User: How does a binder grip a surface where glutamates, which favor water, sit beside hydrophobic side chains, which favor burial? My target is the RNA-binding protein PAB1135 from Pyrococcus abyssi.

Target: MAGKLQAHNIRIRTFIHATEDPEKVLEALETLFPEEISPKDVEFEVIETEGYFGNPILVVDAEIKHSRNIRKFLENLRGLLSKEDRKYLWEHAEEKVDETGTFYIRFDKQKAYLGEVKVSEGEDVIHVRIKVKAFPMKKEAVVKAVREWLEGED

Starting nanobody: QWQLVESGGGLVQAGGSLRLSCTASGRTENIRSWGWYRQTAGNEREWVAYIALFGYTFYADSVKGRFTISRDNAKNTVYLQMNSLKPEDTAVYYCAASYLEKVTRNGYTRKRSWGQGTPVTVSS

Predicted starting complex, target first:
Amino acid sequence: MAGKLQAHNIRIRTFIHATEDPEKVLEALETLFPEEISPKDVEFEVIETEGYFGNPILVVDAEIKHSRNIRKFLENLRGLLSKEDRKYLWEHAEEKVDETGTFYIRFDKQKAYLGEVKVSEGEDVIHVRIKVKAFPMKKEAVVKAVREWLEGED
Amino acid sequence: QWQLVESGGGLVQAGGSLRLSCTASGRTENIRSWGWYRQTAGNEREWVAYIALFGYTFYADSVKGRFTISRDNAKNTVYLQMNSLKPEDTAVYYCAASYLEKVTRNGYTRKRSWGQGTPVTVSS
């Protein structure tokens, strides 16, 4: 129980730009998911849209809502984070939690395609948004919960 | 050993249909996505269709609307339903499986396995 993070949902988003191979980008996003989560339990959507200069972009969204699968995802994700990335997220937790209690992490998309989970502040990323459960539902309690999760053992 | 085995190829008249199957035997954990490729003599292997972990599909323009990829995870099998076949579809068809192999505490290496190929000939 100590070091476990609870959440209402987890939303994962990335983009497929016109110059990219769609299969490689989907494979990158899929790296974040443990095999213990059935694909049927993930709400998955690809939306066509238009980028800044009118170029087509596909928006890829995945959402996990069931508490069992949220737990599996978070435990898997923590185990994939390096000690360096855990420290980085711990140090920046306040700026990565918004006023609604959502914790934001960005991952390097190219490294995820290769199978590596690596935190990135770059432009070509996979976005993970975790709507954290905390009592009281205040930013400081959420930040504390996130920090305790990052300190937990795999 | 982990193997991919294709079946369902053969000779068919133009306008006909074939259904290819590819089954992974042995280890089936960590297969994330599947693809079909084809190759004609003297040319590089050409991507045909792809199915993601979550079921989303993509097709090459040359087969869109005529071919359908699907998967049956319980059978560790991917299918390619090929309708309205043309002589230009003549090739050796290969299935591919993409999977992750854990190589460090914090990471995987992405791997791809290929089937042996199944010939498809579409006659005029």

Reply: It has to cover the greasy patches without stranding the charges. Every structure and binding effect here is computed, not measured. Numbering is sequential along each chain, without an antibody scheme.

User: Each step builds on the best design so far. Would R32->N, in CDR1, make a stronger or weaker candidate?

Reply: R32 hydrogen-bonds to the backbone of target E30 and F33. The variant is predicted to be weaker. Asparagine only grazes E30, probably lacking the reach for those bonds.

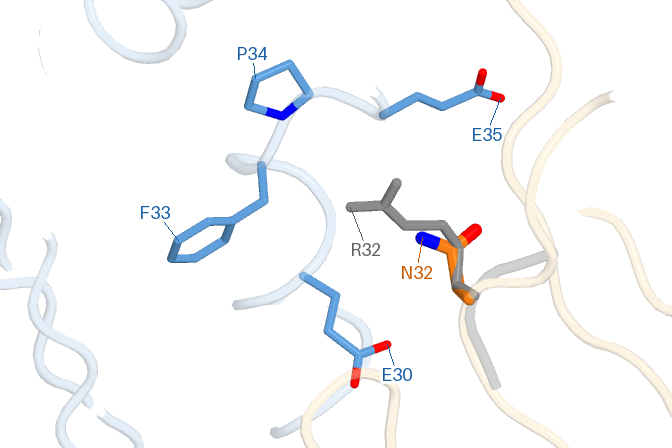
R32->N near target E30, F33 and E35, with the old side chain gray, the new orange and target residues blue. In every panel, a dashed line is a polar contact in that particular model; some don't hold up in repeat predictions, and the text doesn't count them.

User: In CDR3, L100 rests against target T31. Would L100->Q disrupt binding?

Reply: Yes, predicted binding suffers. Glutamine merely brushes target E30, T31 and F33, and binder S33 loses its hydrogen bond to target E27. A nonpolar side chain seems to sit better here.

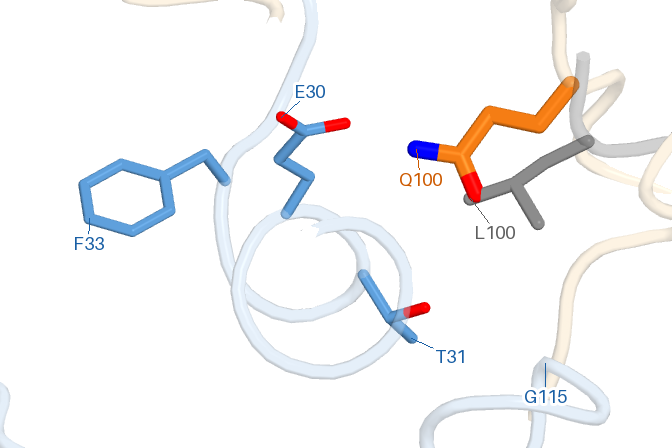
L100->Q near target E30, T31 and F33.

User: CDR1's E29 grazes target E35. Is the effect of E29->S on affinity positive, negative or null?

Reply: Slightly positive in the prediction, so it is kept. Serine makes equally little contact, but removing a negative charge near E35 may ease repulsion.

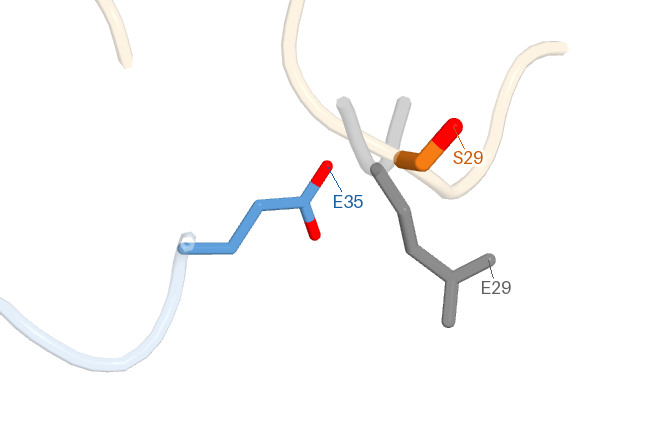
E29->S near target E35.

User: CDR3's N106 hydrogen-bonds to the backbone of target G79. If I introduce N106->G, does binding go down?

Reply: No, it is expected to rise slightly, and G106 carries forward. Glycine has no lasting target contact, so the contacts don't explain the gain.

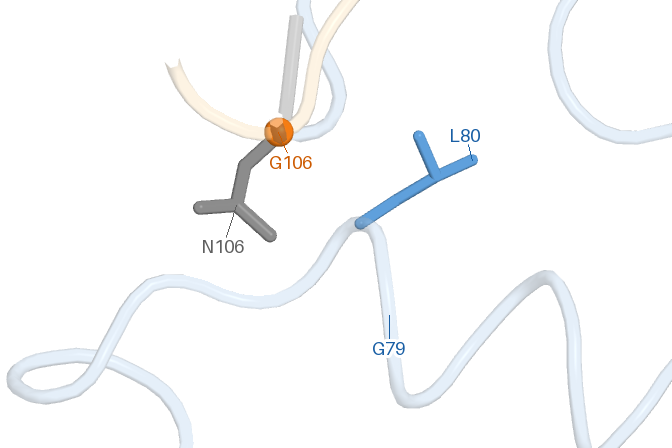
N106->G near target G79 and L80.

User: Would F58->L, in CDR2, make a stronger or weaker candidate?

Reply: Binder F58 lies against target P22, L26 and L58. The variant is predicted to be stronger and becomes the best design so far. Leucine keeps P22, while binder Y56 picks up L26. The smaller side chain may let its neighbors settle closer.

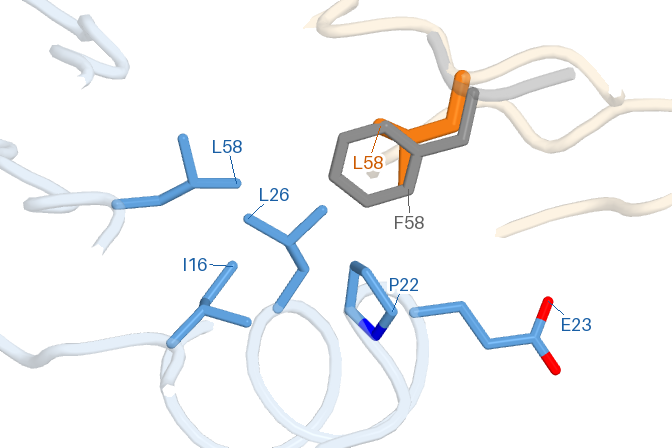
Binder F58->L near target P22, L26 and L58.

User: Would R32->Y together with R112->D disrupt binding?

Reply: R32 bonds to the target backbone, and CDR3's R112 forms a salt bridge with target E27. Yes, modelled binding falls sharply. Tyrosine keeps the bond to target F33 and leans on E30, but the salt bridge disappears. Aspartate may also repel E27, though this step cannot separate the substitutions.

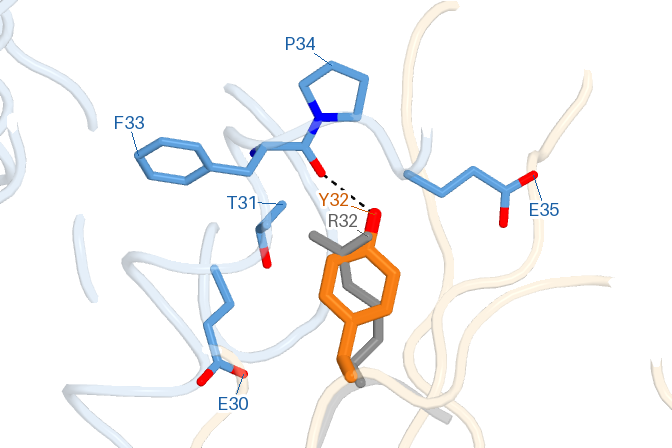
R32->Y near target E30, F33 and E35.

User: In CDR2, Y50 touches target E23, L26 and E27, while T57 has no steady contact. Is the effect of Y50->H with T57->A positive, negative or null?

Reply: Slightly positive for computed affinity, and both are kept. Histidine retains the two glutamates, alanine stays off the target, and binder L58 takes over L26 from Y56. A compact ring may fit better, but either substitution could contribute.

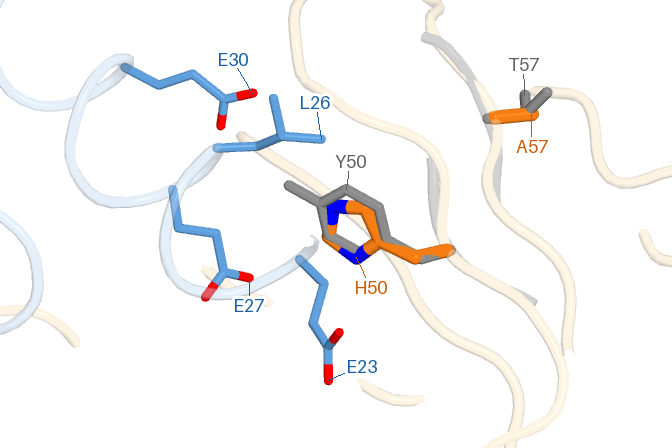
Y50->H and T57->A with target E23, L26 and E27.

User: If I introduce F54->V, does binding go down?

Reply: CDR2's F54 nestles among target E30, F33, P39, V42 and F44. Yes, predicted binding drops. Valine still meets V42 and F44, and its backbone bonds to E30, but it seems too small to fill this largely hydrophobic patch.

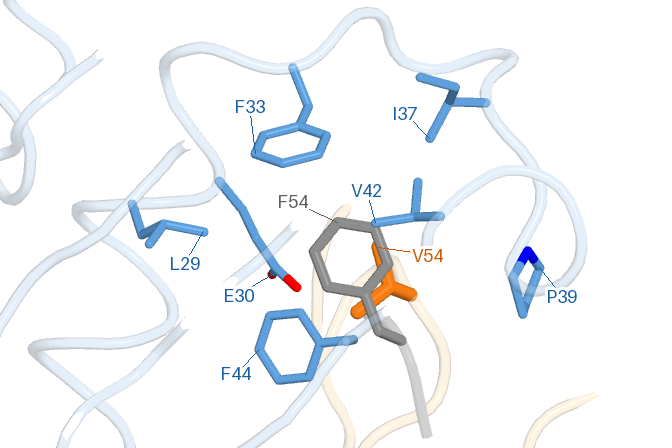
F54->V among target E30, F33, P39, V42 and F44.

User: Binder H50 sits against target E23 and E27. Would reverting it alone, H50->Y, be stronger or weaker?

Reply: Weaker, the prediction suggests. Tyrosine regains target L26, but binder L58 loses E23 and L26, and binder S98 loses its hydrogen bond to E27. With A57 unchanged, this supports histidine itself, perhaps because it crowds its neighbors less.

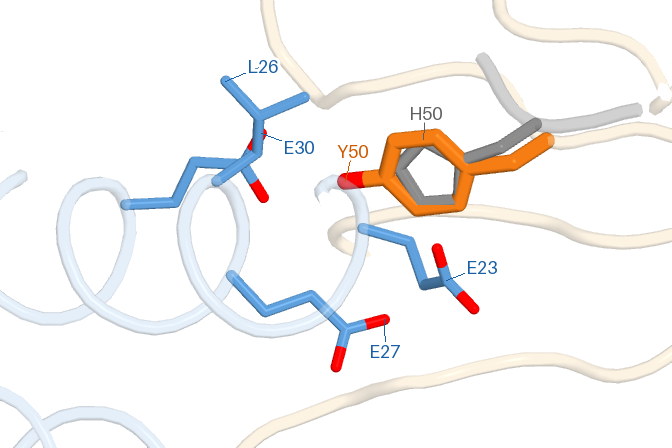
H50->Y near target E23, L26 and E27.

User: Would S29->F with Y56->S disrupt binding?

Reply: S29 only skims target E35, whereas CDR2's Y56 covers F44 and V46 on a target strand. Yes, predicted binding is badly disrupted. Phenylalanine finds no stable partner, and serine keeps only F44. Lost coverage of the strand is a plausible cause, though it isn't isolated.

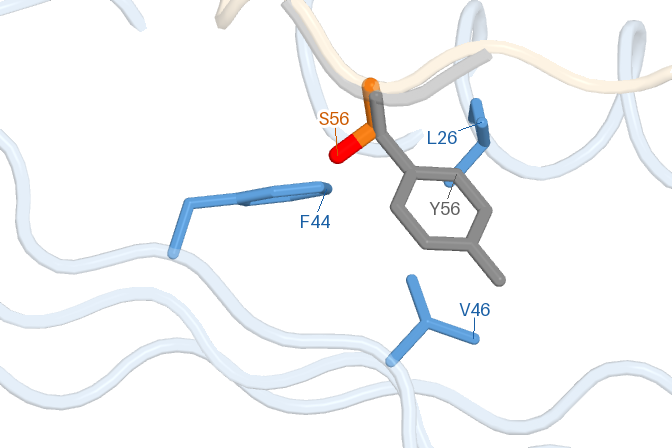
Y56->S near target L26, F44 and V46.

User: Is the effect of H50->Y plus Y56->D positive, negative or null?

Reply: H50 meets target E23 and E27, and Y56 meets target F44 and V46. The computed effect is strongly negative. Y50 adds target L26 and a hydrogen bond to E30, but aspartate loses V46. Since H50->Y alone costs less, a charge beside the hydrophobic strand probably adds to the damage.

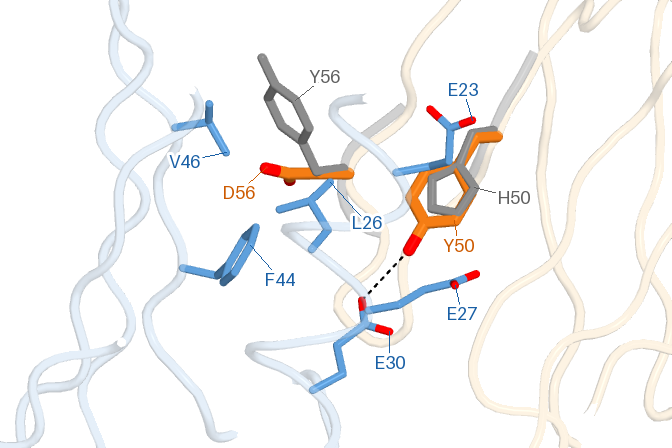
H50->Y and Y56->D with target E27, E30, F44 and V46.

User: R32 holds the target backbone at E30 and F33. If I introduce R32->M, does binding go down?

Reply: Yes, it is expected to drop. Methionine lies along E30 but cannot donate those hydrogen bonds, so length alone appears insufficient.

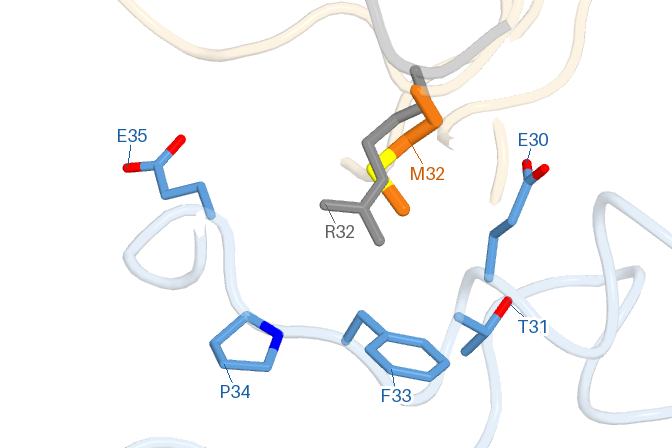
R32->M near target E30, F33 and E35.

User: Would R32->Y with G106->P be stronger or weaker?

Reply: R32 has its two backbone partners, and G106 now brushes target L80. Predicted binding is about equivalent, so neither substitution is kept. Tyrosine again touches target E30 and bonds to F33, while proline reaches target E116. This points toward R112->D as the trouble in the earlier pair, although proline could be masking a cost of tyrosine.

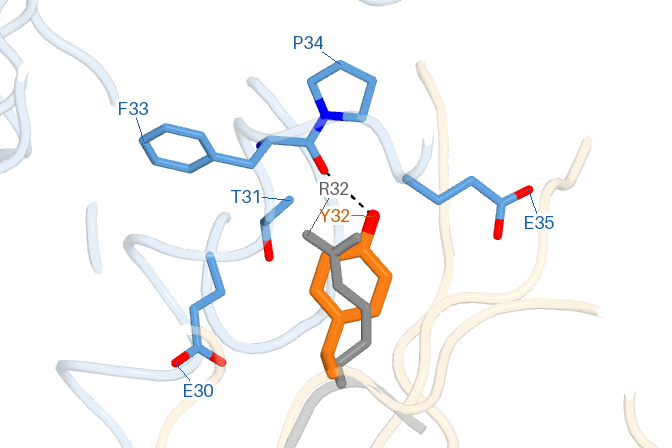
R32->Y beside target E30, T31 and F33.

User: Binder L58 now touches target P22, E23 and L26. Would L58->G disrupt binding?

Reply: Yes, modelled binding weakens. Glycine gives up all those contacts, and although binder H50 picks up P22 and Y56 picks up L26, they apparently cannot replace leucine. Smaller seems to help here only up to a point.

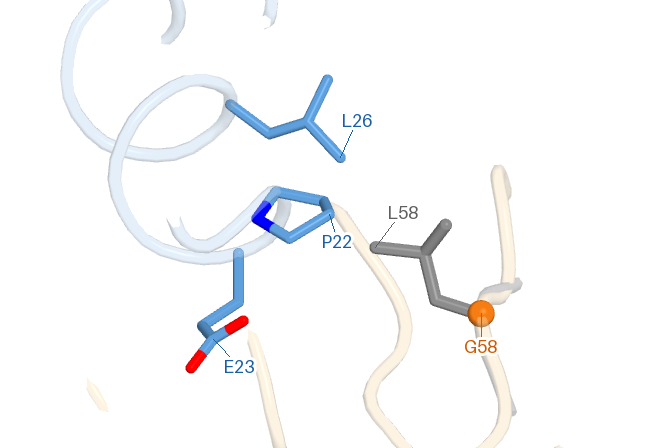
Binder L58->G near target P22, E23 and L26.

User: CDR3's Y108 rests on target L80 and G115. Is the effect of Y108->F positive, negative or null?

Reply: Essentially null in the prediction, so tyrosine stays. Phenylalanine keeps both contacts, suggesting that the hydroxyl contributes little.

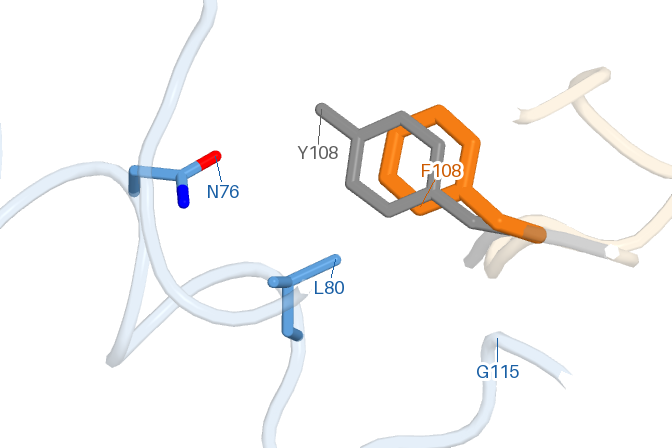
Y108->F near target N76, L80 and G115.

User: If I introduce R110->Y, also in CDR3, does binding go down?

Reply: R110 lies against target E27, Y113 and L114. It hydrogen-bonds to T31 and the backbones of E27 and Y113, and its own backbone pairs with L114. Yes, predicted binding drops steeply. Tyrosine bonds to E27 and touches Y113, but one hydroxyl probably cannot reproduce the network made by arginine's several donors.

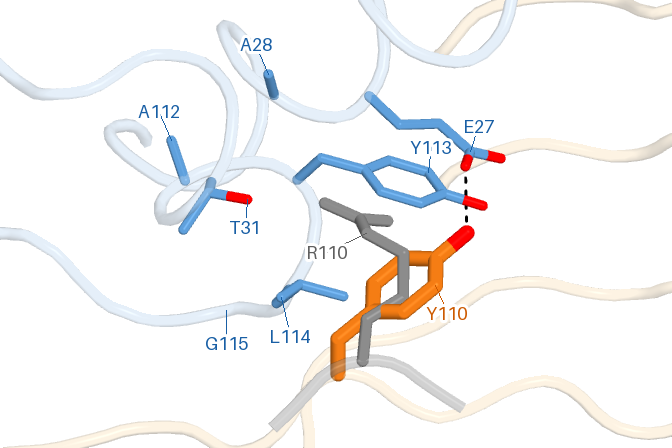
R110->Y among target E27, T31, Y113 and L114.

User: Y56 covers target F44 and V46, and G106 skims target L80. Would Y56->F with G106->L be stronger or weaker?

Reply: Weaker, by the prediction. Phenylalanine keeps both strand contacts and leucine reaches target S82, while binder R110 loses its packing against target L114. Either the missing hydroxyl or a shifted CDR3 loop could be responsible.

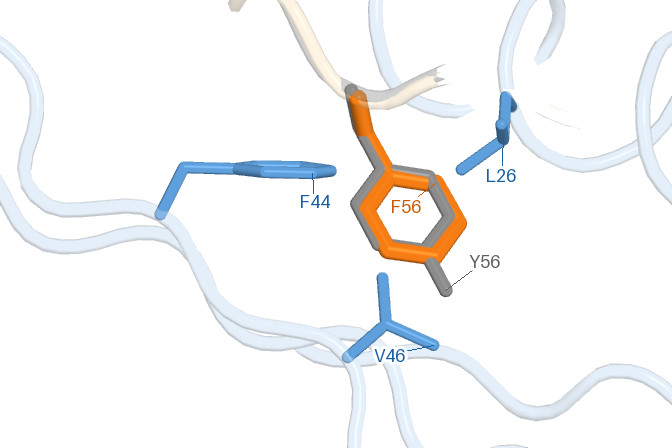
Y56->F near target L26, F44 and V46.

User: Would Y56->W alone, at that same contact with target F44 and V46, disrupt binding?

Reply: Yes, severely in the model. Tryptophan leaves V46 and spreads across target L26, F33, V42, F44 and A62. Meanwhile, binder L53 loses target P39 and E30, including its backbone hydrogen bond. The larger ring seems to win its contacts by displacing part of CDR2.

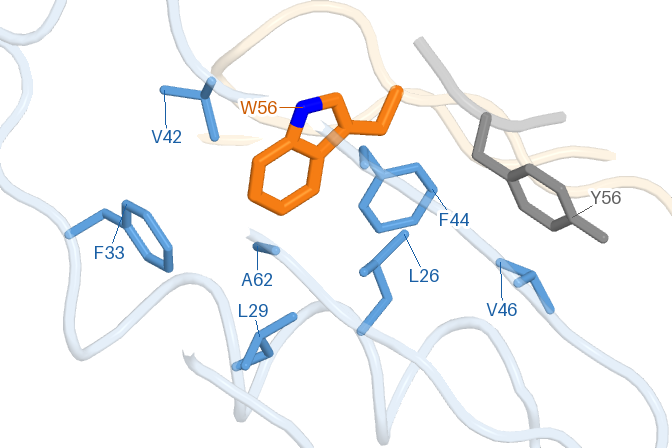
Y56->W among target L26, F33, V42, F44, V46 and A62.

User: CDR3's G107 lightly touches target L80. Is the effect of G107->F positive, negative or null?

Reply: Slightly negative for computed affinity. The ring reaches target E116, but binder Y108 loses target G115 and binder F54 loses target E30, which may outweigh the gain.

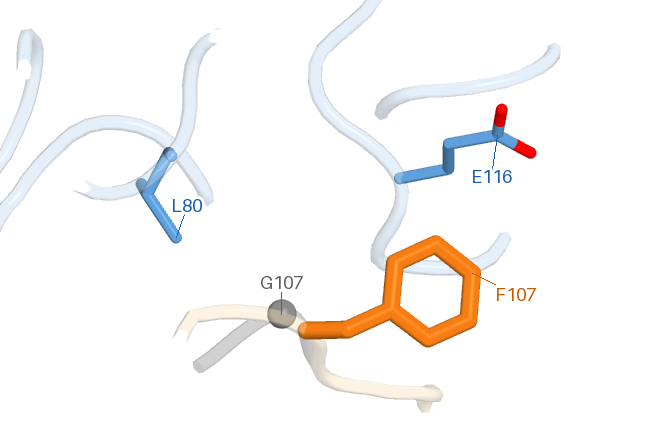
G107->F near target L80 and E116.

User: Which design comes out best overall?

Reply: The one carrying E29->S, Y50->H, T57->A, F58->L and N106->G. It is predicted to bind far better than the start, with a confidently modelled interface.

Its sequence: QWQLVESGGGLVQAGGSLRLSCTASGRTSNIRSWGWYRQTAGNEREWVAHIALFGYALYADSVKGRFTISRDNAKNTVYLQMNSLKPEDTAVYYCAASYLEKVTRGGYTRKRSWGQGTPVTVSS

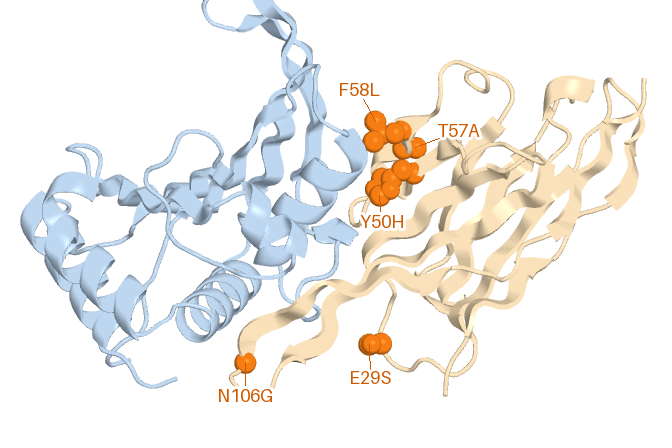
The final complex, with the target pale blue, the binder pale orange and side chains that differ from the start as orange spheres.

User: What does this target want from a binder?

Reply: The predictions favor hydrogen-bond donors along the target's acidic helix. Binder R110 links that helix to target Y113 and L114, while binder S33, S98 and R112 engage target E27. Binder position 32 seems to need a donor that reaches the target backbone: arginine, or possibly tyrosine.

For packing, they favor closely matched sizes on the binder: aromatic F54 and Y56 over the hydrophobic patch, compact H50 beside medium-sized L58, nonpolar L100, and either tyrosine or phenylalanine at 108. Serine at 29 and glycine at 106 offer small predicted gains.

They disfavor shrinking 54, stripping 58 to glycine, enlarging 50 or 58, putting tryptophan at 56, and trading R110 for tyrosine. Paired substitutions also caution against small polar residues at 56 and a negative charge at 112.